# Fitting a minibinder to a DUF402 domain-containing protein

The site on this target, a DUF402 domain-containing protein, mixes aromatic and aliphatic side chains with charged ones. A binder has to cover the greasy surfaces while leaving nearby polar groups with either a partner or access to water.

Target sequence: MSGSTDPSDNSEWRLLRVQAGERLLWLCVVNPELWTYVYIPDSGRFHLNKGVFVDYVWDGELTYVPIDVQEARDLIAARVGALPPAITSDQRRRYLSDEQLDTEVAFTHVERASRERDAKPES

Starting minibinder, 67 residues: PPKFLRQYFEKAGLYPEDVVEDMNEELFEEIEREIRELKESGDKSKAHLMLIEILEDIAEAYRERYQ

Computed backbone of the complex, before any changes:
């Protein structure tokens, strides 16, 4: 079945736009082991996010829209995902110290996966 | 999934100490029930095992704080 995507059946890097209804929340990248990273403008990097992972794999309330690198760069320019000012200094430190993924590294992985997908016979 | 976790999906992270601050015993029991159901399902996928680990971390944080 073409066009069907199941997280448990997908082992490639993907970029996603994450929304609560019509409200845009985050730029997100998912790796082949299903680890889920959320871009945080405050650091300029993607950070591991277990909450988004739980929502993504366990049929949560958020909407995940596949995007390409150009759309991701537009979201970065718009500062999507900036940490709210209401969080405590301890929470901010934790969010920014979580396992990090360099943005250009993430984009390289996503583009490589896209090229590999385009080079394969249709399955 | 337990409905109370939905309020945390919009956070930048899902940290046990943050989740536990808003929990009561009824929600804790719901988490423990979900862990049992996930384990009894027999699903050994990476996603299921990671989910169980996250829920167990939350349950342990609750026990350490309140019990």
């Amino acid at each position: 079945m073409s066009g069907s995507t199941d997280p448990s059946d997908n082992s490639e890097w993907r970029l996603l736009r994450v929304q609560a209804g019509e409200r845009l929340l985050w730029l997100c990248v998912v790796n082949p082991e299903l680890w889920t990273y959320v871009y945080i403008p405050d650091s300029g990097r993607f950070h591991l996010n277990k909450g988004v992972f739980v929502d993504y794999v366990w049929d949560g309330e958020l909407t995940y829209v596949p995007i390409d690198v150009q759309e991701a760069r537009d979201l970065i320019a718009a500062r999507v995902g900036a940490l709210p000012p209401a969080i405590t200094s301890d929470q901010r430190r934790r969010y920014l110290s979580d396992e990090q993924l360099d943005t250009e590294v993430a984009f390289t992985h996503v583009e490589r996966a896209s090229r590999e997908r385009d080079a394969k016979p249709e399955s | 999934p337990p409905k109370f976790l939905r309020q945390y999906f919009e956070k930048a992270g899902l940290y046990p100490e943050d989740v536990v601050e808003d929990m009561n015993e009824e929600l804790f029991e719901e988490i423990e029930r979900e862990i049992r159901e996930l384990k009894e399902s027999g699903d050994k996928s990476k996603a299921h095992l990671m989910l169980i680990e996250i829920l167990e971390d939350i349950a342990e944080a609750y026990r350490e704080r309140y019990q």

All structures and outcomes here are computed predictions, and none has been checked by experiment.

At the start, the binder's fourth helix lies against target F53, V54 and W58, and its N-terminal prolines also meet that tryptophan. The loop after its first helix runs past target N49 and Y95, while acidic residues on its second helix pair with target R94. Each candidate is made from, and compared with, the parent sequence, meaning the best design so far. Substitutions always refer to the binder.

## The central loop and the fourth helix

The first candidate carries A12→P. In the binder's central loop, A12 rests on target Y95 and makes a backbone hydrogen bond to target N49. Predicted affinity rises sharply. Proline keeps both interactions and also reaches target L83, while the backbone of neighbouring binder K11 gains a hydrogen bond to target N49. The ring probably adds nonpolar contact while holding the loop in a suitable shape. This candidate becomes the parent sequence.

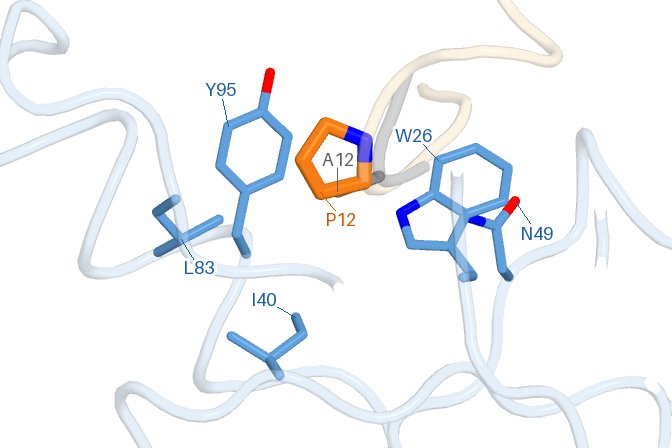
A12→P beside target N49, L83 and Y95, with the old side chain in gray, the new one in orange and target residues in blue. Here and below, any dashes link polar atoms that lie close in one sampled model; a bond that most other predictions lack is treated as absent in the text.

On the fourth helix, L55→R replaces a leucine that lies against target W58. The candidate is far inferior by the score. Arginine forms a salt bridge with target D59 but leaves the tryptophan, as do binder P1, P2 and E34. A new ion pair apparently cannot pay for disrupting the cluster around that ring, and leucine stays.

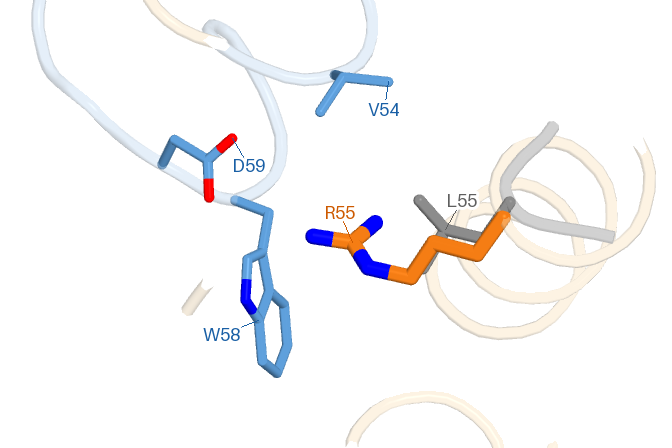
L55→R with target V54, W58 and D59.

P12→L/K46→H/A47→Q changes both regions. Binder P12 sits against target L83 and Y95, K46 makes a salt bridge to target E33, and A47 only grazes target L34, F53 and V57. Predicted affinity falls. Leucine adds contact with target I87 and glutamine settles onto the patch alanine grazed, but position 12 loses its hydrogen bond to target N49. Histidine trades the salt bridge for a hydrogen bond to the target E33 backbone. A less constrained loop may contribute, although the three effects cannot be separated.

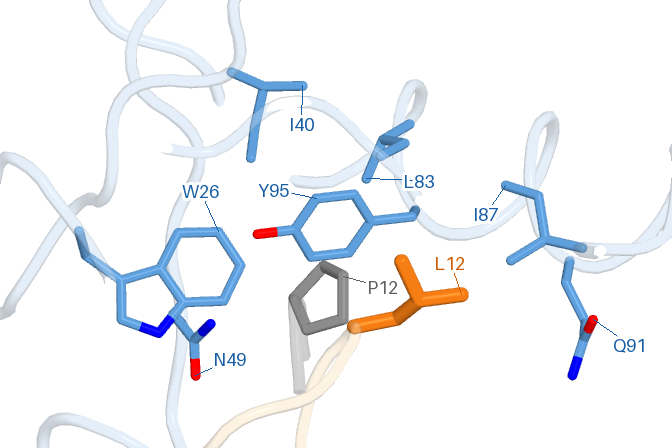
P12→L among target N49, L83, I87 and Y95.

Y15→D removes a loop tyrosine that lies along target R94, Y95 and D98 and hydrogen-bonds to the last of these. By the score, the result is inferior to the parent sequence. Aspartate forms a salt bridge with target R94 but gives up the other two residues. The broad ring and its hydroxyl seem to be worth more than the added charge pairing.

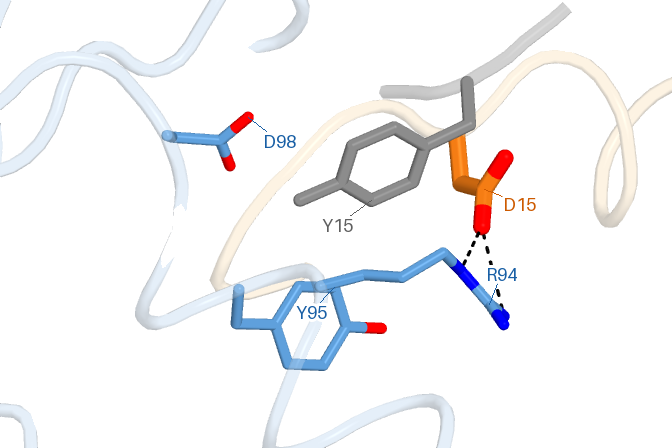
Y15→D next to target R94, Y95 and D98.

The same tyrosine changes in E10→R/Y15→N/E17→M, along with two glutamates: binder E10 pairs with target R23, and binder E17 with target R94. Predicted affinity falls steeply. The binder can no longer be placed reliably, so its new contacts are unknown. Removing two salt bridges and an aromatic ring, while putting a positive charge where a target arginine had a partner, is a plausible combined cause.

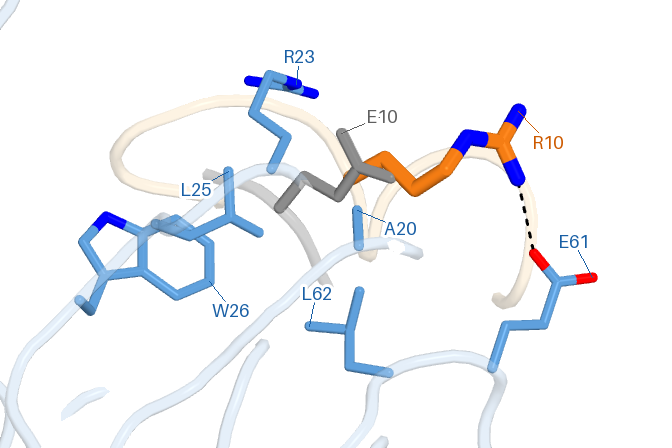
E10→R with target R23, L25 and W26.

A47→W puts a large aromatic side chain where alanine only just reaches target L34, F53 and V57. This candidate is superior by the score. Tryptophan makes firm contact with all three, suggesting that in this parent sequence it covers hydrophobic surface that alanine leaves open. W47 is carried forward alongside P12.

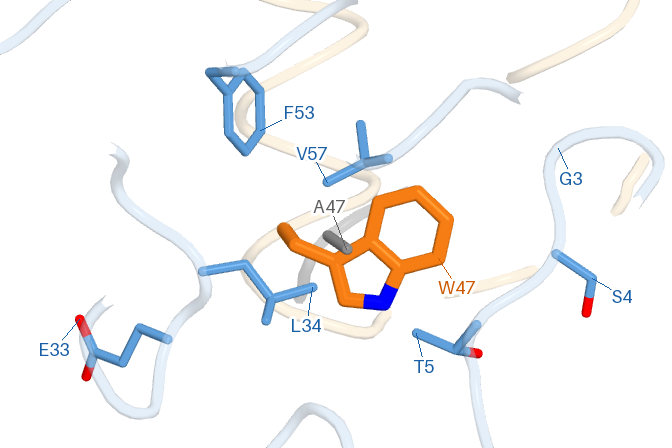
A47→W beside target L34, F53 and V57.

## The N-terminal segment and its adjoining loop

G13→N adds a side chain to a loop glycine that has only marginal contact with target N49 and Y95. Predicted affinity is essentially unchanged. Asparagine hydrogen-bonds to the backbone of target L48 and K50, bonds to target D98 as well, and fits against target N49 and Y95. The cost of stripping water from these polar groups may offset the new bonds. The parent sequence keeps glycine.

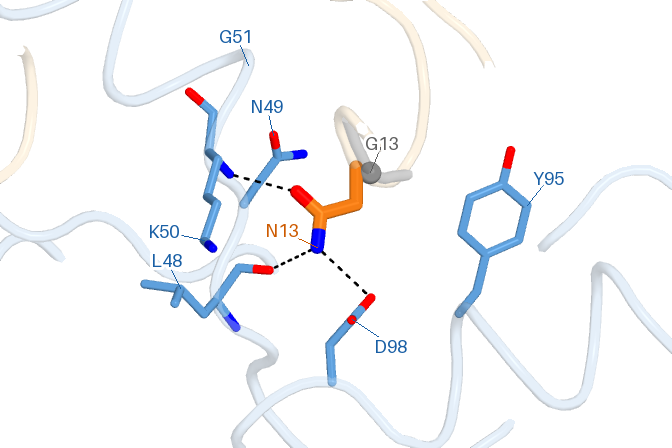
G13→N among target L48, N49, K50, Y95 and D98.

In the first helix, F9→L shrinks a phenylalanine that covers target G51, V54 and D55. The score puts this candidate about level with the parent sequence, and it is not adopted. Leucine touches target D55 and L62, and its backbone hydrogen-bonds to target W26. One set of contacts seems to stand in for the other, so an aromatic ring appears optional here.

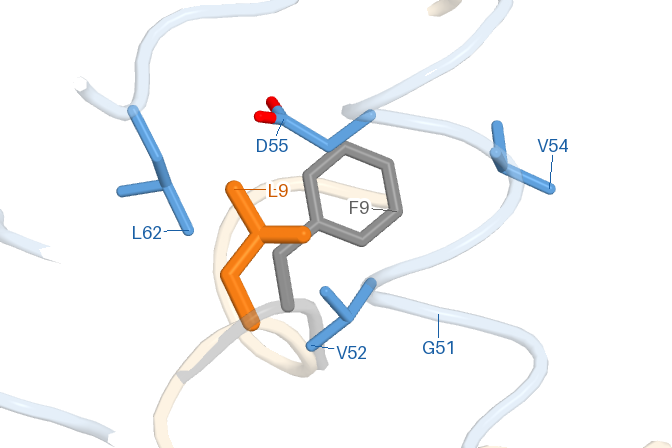
F9→L with target G51, V54, D55 and L62.

P1→I exchanges the terminal proline, which rests on target W58, for another nonpolar residue. Predicted affinity falls by a wide margin. Isoleucine still touches the tryptophan, so the contacts do not explain the loss. Proline's compact ring or restricted backbone may matter.

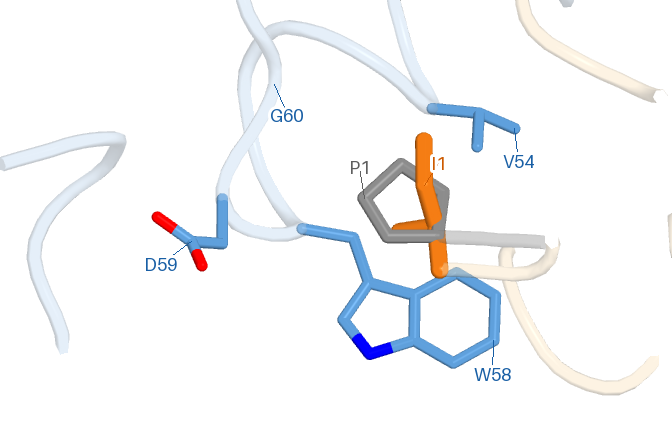
P1→I near target W58, D59 and G60.

With R6→Y, the binder changes an arginine that lies against target E61 and forms a salt bridge with it. Predicted affinity holds steady. Tyrosine keeps the contact without the charge pairing, which suggests that this salt bridge contributes little on balance. Arginine remains in the parent sequence.

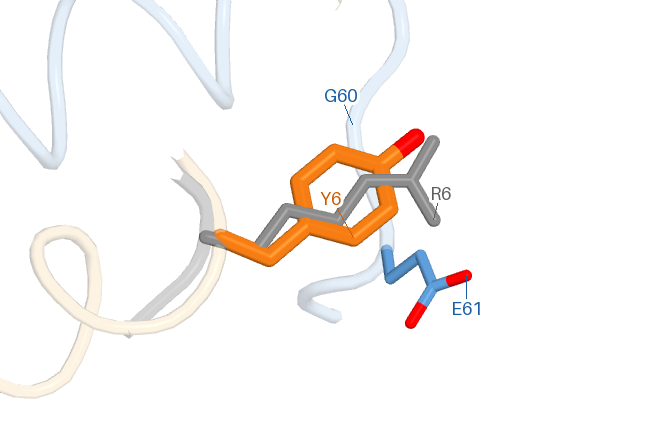
R6→Y beside target G60 and E61.

## Around the target's F53 helix

F9→K/I54→Q/L55→M alters three hydrophobic residues. Binder F9 covers target G51, V54 and D55; I54 meets target W35, K50, F53 and V54; and L55 touches target W58. The combination is inferior by the score. Lysine makes salt bridges with target D55, D59 and E61, and methionine stays on the tryptophan, but glutamine retains only target K50. Lost hydrophobic packing probably outweighs the new ion pairs, though no single substitution can be blamed.

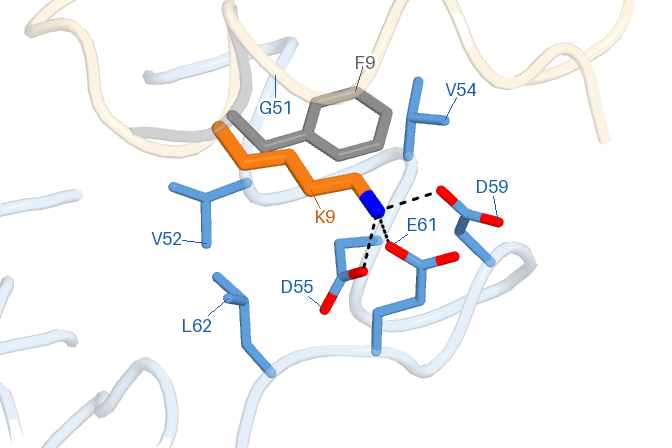
F9→K with target D55, D59, E61 and L62.

Next comes G13→N/K46→S/M50→F. Binder G13 skims target N49 and Y95, K46 pairs with target E33, and M50 lies on target W35 and F53. Predicted affinity rises, and all three substitutions enter the parent sequence. Asparagine again hydrogen-bonds to target L48, K50 and D98, serine nearly lets go of target E33, and phenylalanine keeps methionine's partners while adding target K50. Binder L51 also gains contact with target F53.

Since G13→N alone makes little difference, the gain presumably involves the other substitutions or their combination with it. A rigid ring against the target's aromatic residues is a reasonable explanation, but its effect is not isolated.

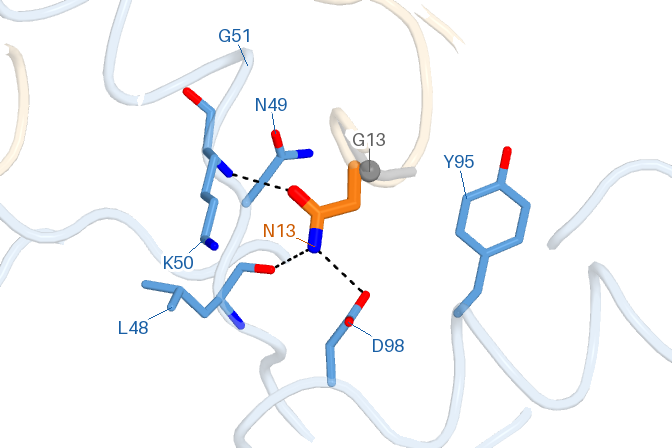
G13→N beside target L48, N49, K50, Y95 and D98.

## The contacts with target W58 and R94 and their surroundings

On the third helix, E34→S shortens a glutamate that leans on target W58. The candidate is neither superior nor inferior by the score. Serine touches the same ring, so this contact seems to need neither glutamate's length nor its charge. The parent sequence stays as it is.

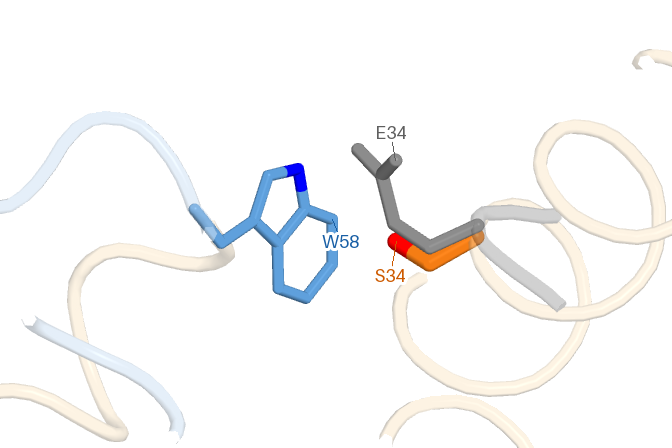
E34→S next to target W58.

Y15→Q puts a flexible amide in place of the tyrosine, which now hydrogen-bonds to the target R94 backbone as well as to target D98, and lies against both and target Y95. A large fall in predicted affinity follows. Glutamine touches only target Y95, and binder K11 and N13 lose their hydrogen bonds to target N49 and L48, respectively. Together with the aspartate result, this suggests that small polar side chains cannot replace the ring, which may also help seat the loop.

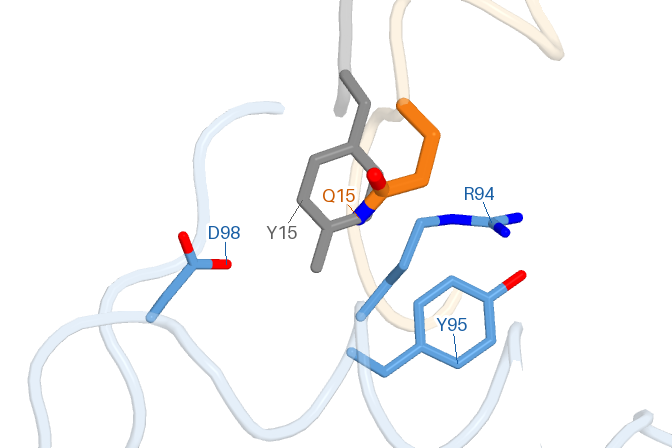
Y15→Q with target R94, Y95 and D98.

In L14→F/E34→S/S46→E, the outgoing leucine touches target K50 and G51, the glutamate touches target W58, and the serine brushes target E33. This candidate proves far inferior by the score. Positions 14 and 34 keep their partners, but the new glutamate sits close to the like charge of target E33, and binder K11 loses its hydrogen bond to target N49. Because E34→S is neutral alone, charge repulsion or a loop displaced by phenylalanine is the likelier cause.

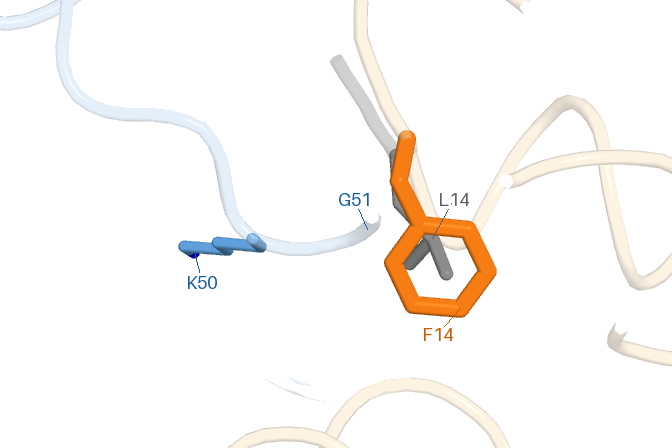
L14→F beside target K50 and G51.

W47→A reverses an earlier substitution, taking the indole off target L34, F53 and V57. Predicted affinity hardly moves, and the parent sequence keeps tryptophan. Alanine now makes proper contact with target L34 and F53. The intervening changes, including nearby binder F50, may have made the large ring less necessary. A substitution's value can depend on the sequence around it.

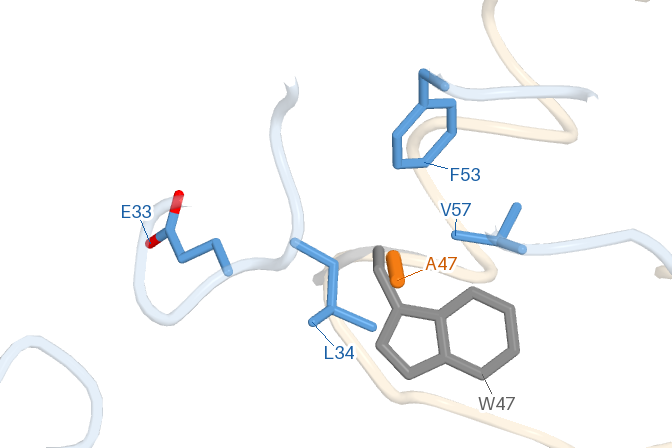
W47→A with target E33, L34, F53 and V57.

P1→Y places an aromatic residue where proline meets target W58. The score ranks it inferior to the parent sequence. Tyrosine keeps that contact and adds target G60, while binder N13 loses its packing against target D98. These small shifts offer no clear explanation, but with both isoleucine and tyrosine losing ground, the position seems to favor proline's particular shape.

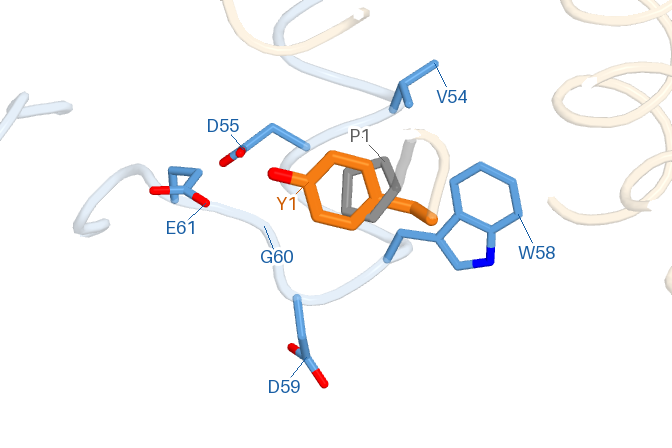
P1→Y near target W58, D59 and G60.

E17→D/D18→K/I54→V changes both acidic partners of target R94 and trims the isoleucine lying on target K50, F53 and V54. Predicted affinity falls heavily, and the modelled complex is too uncertain to read contacts from. Lysine could repel the arginine, and the two shortened side chains could fall short of their partners, but their shares in the loss are unknown.

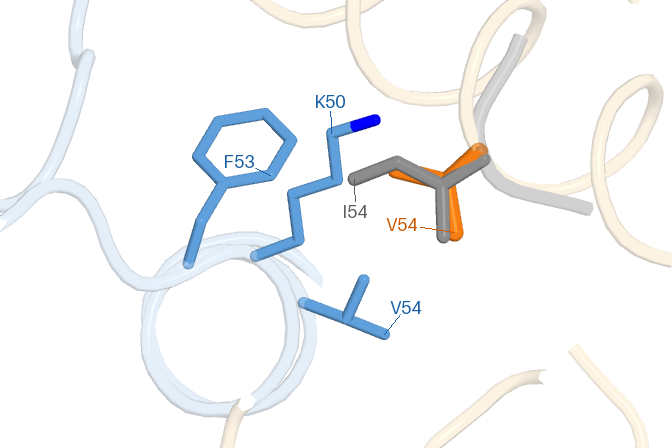
I54→V beside target K50, F53 and V54.

L51→W enlarges a fourth-helix leucine nestled among target F53, V54 and W58. The candidate is greatly inferior by the score. Of those partners, tryptophan keeps only target V54. Binder P2 also loses contact with target W58, although binder W47 gains it. The indole is probably too bulky for this space and shifts the surrounding interface.

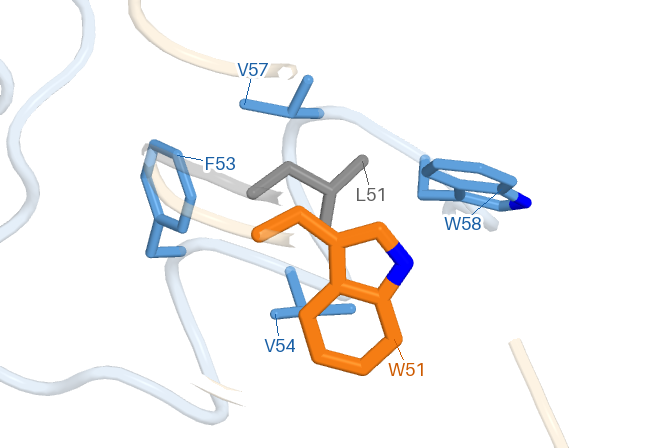
L51→W among target F53, V54, V57 and W58.

## The whole interface

The best design carries A12→P/G13→N/K46→S/A47→W/M50→F. Its predicted affinity is far above that of the starting design, and its interface is modelled with confidence.

Final sequence: PPKFLRQYFEKPNLYPEDVVEDMNEELFEEIEREIRELKESGDKSSWHLFLIEILEDIAEAYRERYQ

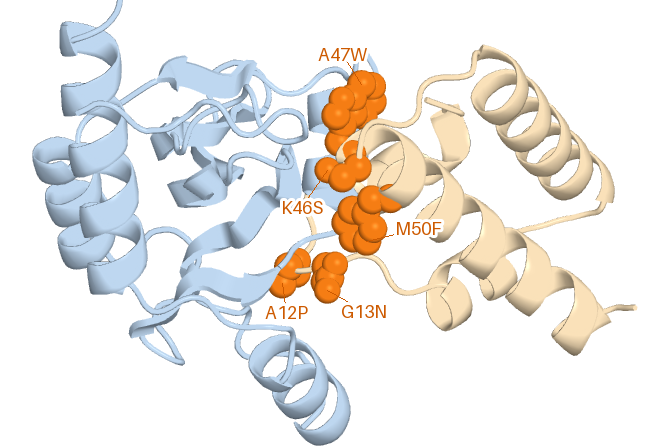
The final complex, with the target in pale blue, the binder in pale orange and the side chains that differ from the start as orange spheres.

The predictions favor a well-shaped loop against target N49 and Y95, with proline at binder position 12 and tyrosine at 15. Asparagine fits at 13, though it brings no gain alone. Acidic residues at binder positions 10, 17 and 18 complement target R23 and R94 and appear worth keeping, on the evidence of combined substitutions only.

Over target W35, F53, V54 and W58, the predictions favor closely fitted hydrophobic side chains: proline at binder position 1, leucine at 51 and 55 and, less certainly, phenylalanine at 50 and isoleucine at 54. Tryptophan at 47 helps in one sequence context and is dispensable in another, while positions 6, 9 and 34 tolerate the single substitutions tried. The changes to avoid are replacing binder P1 or Y15, adding bulk at 51, putting arginine at 55 and, probably, placing like charges beside target E33 or R94. In these candidates, new salt bridges never make up for lost nonpolar packing.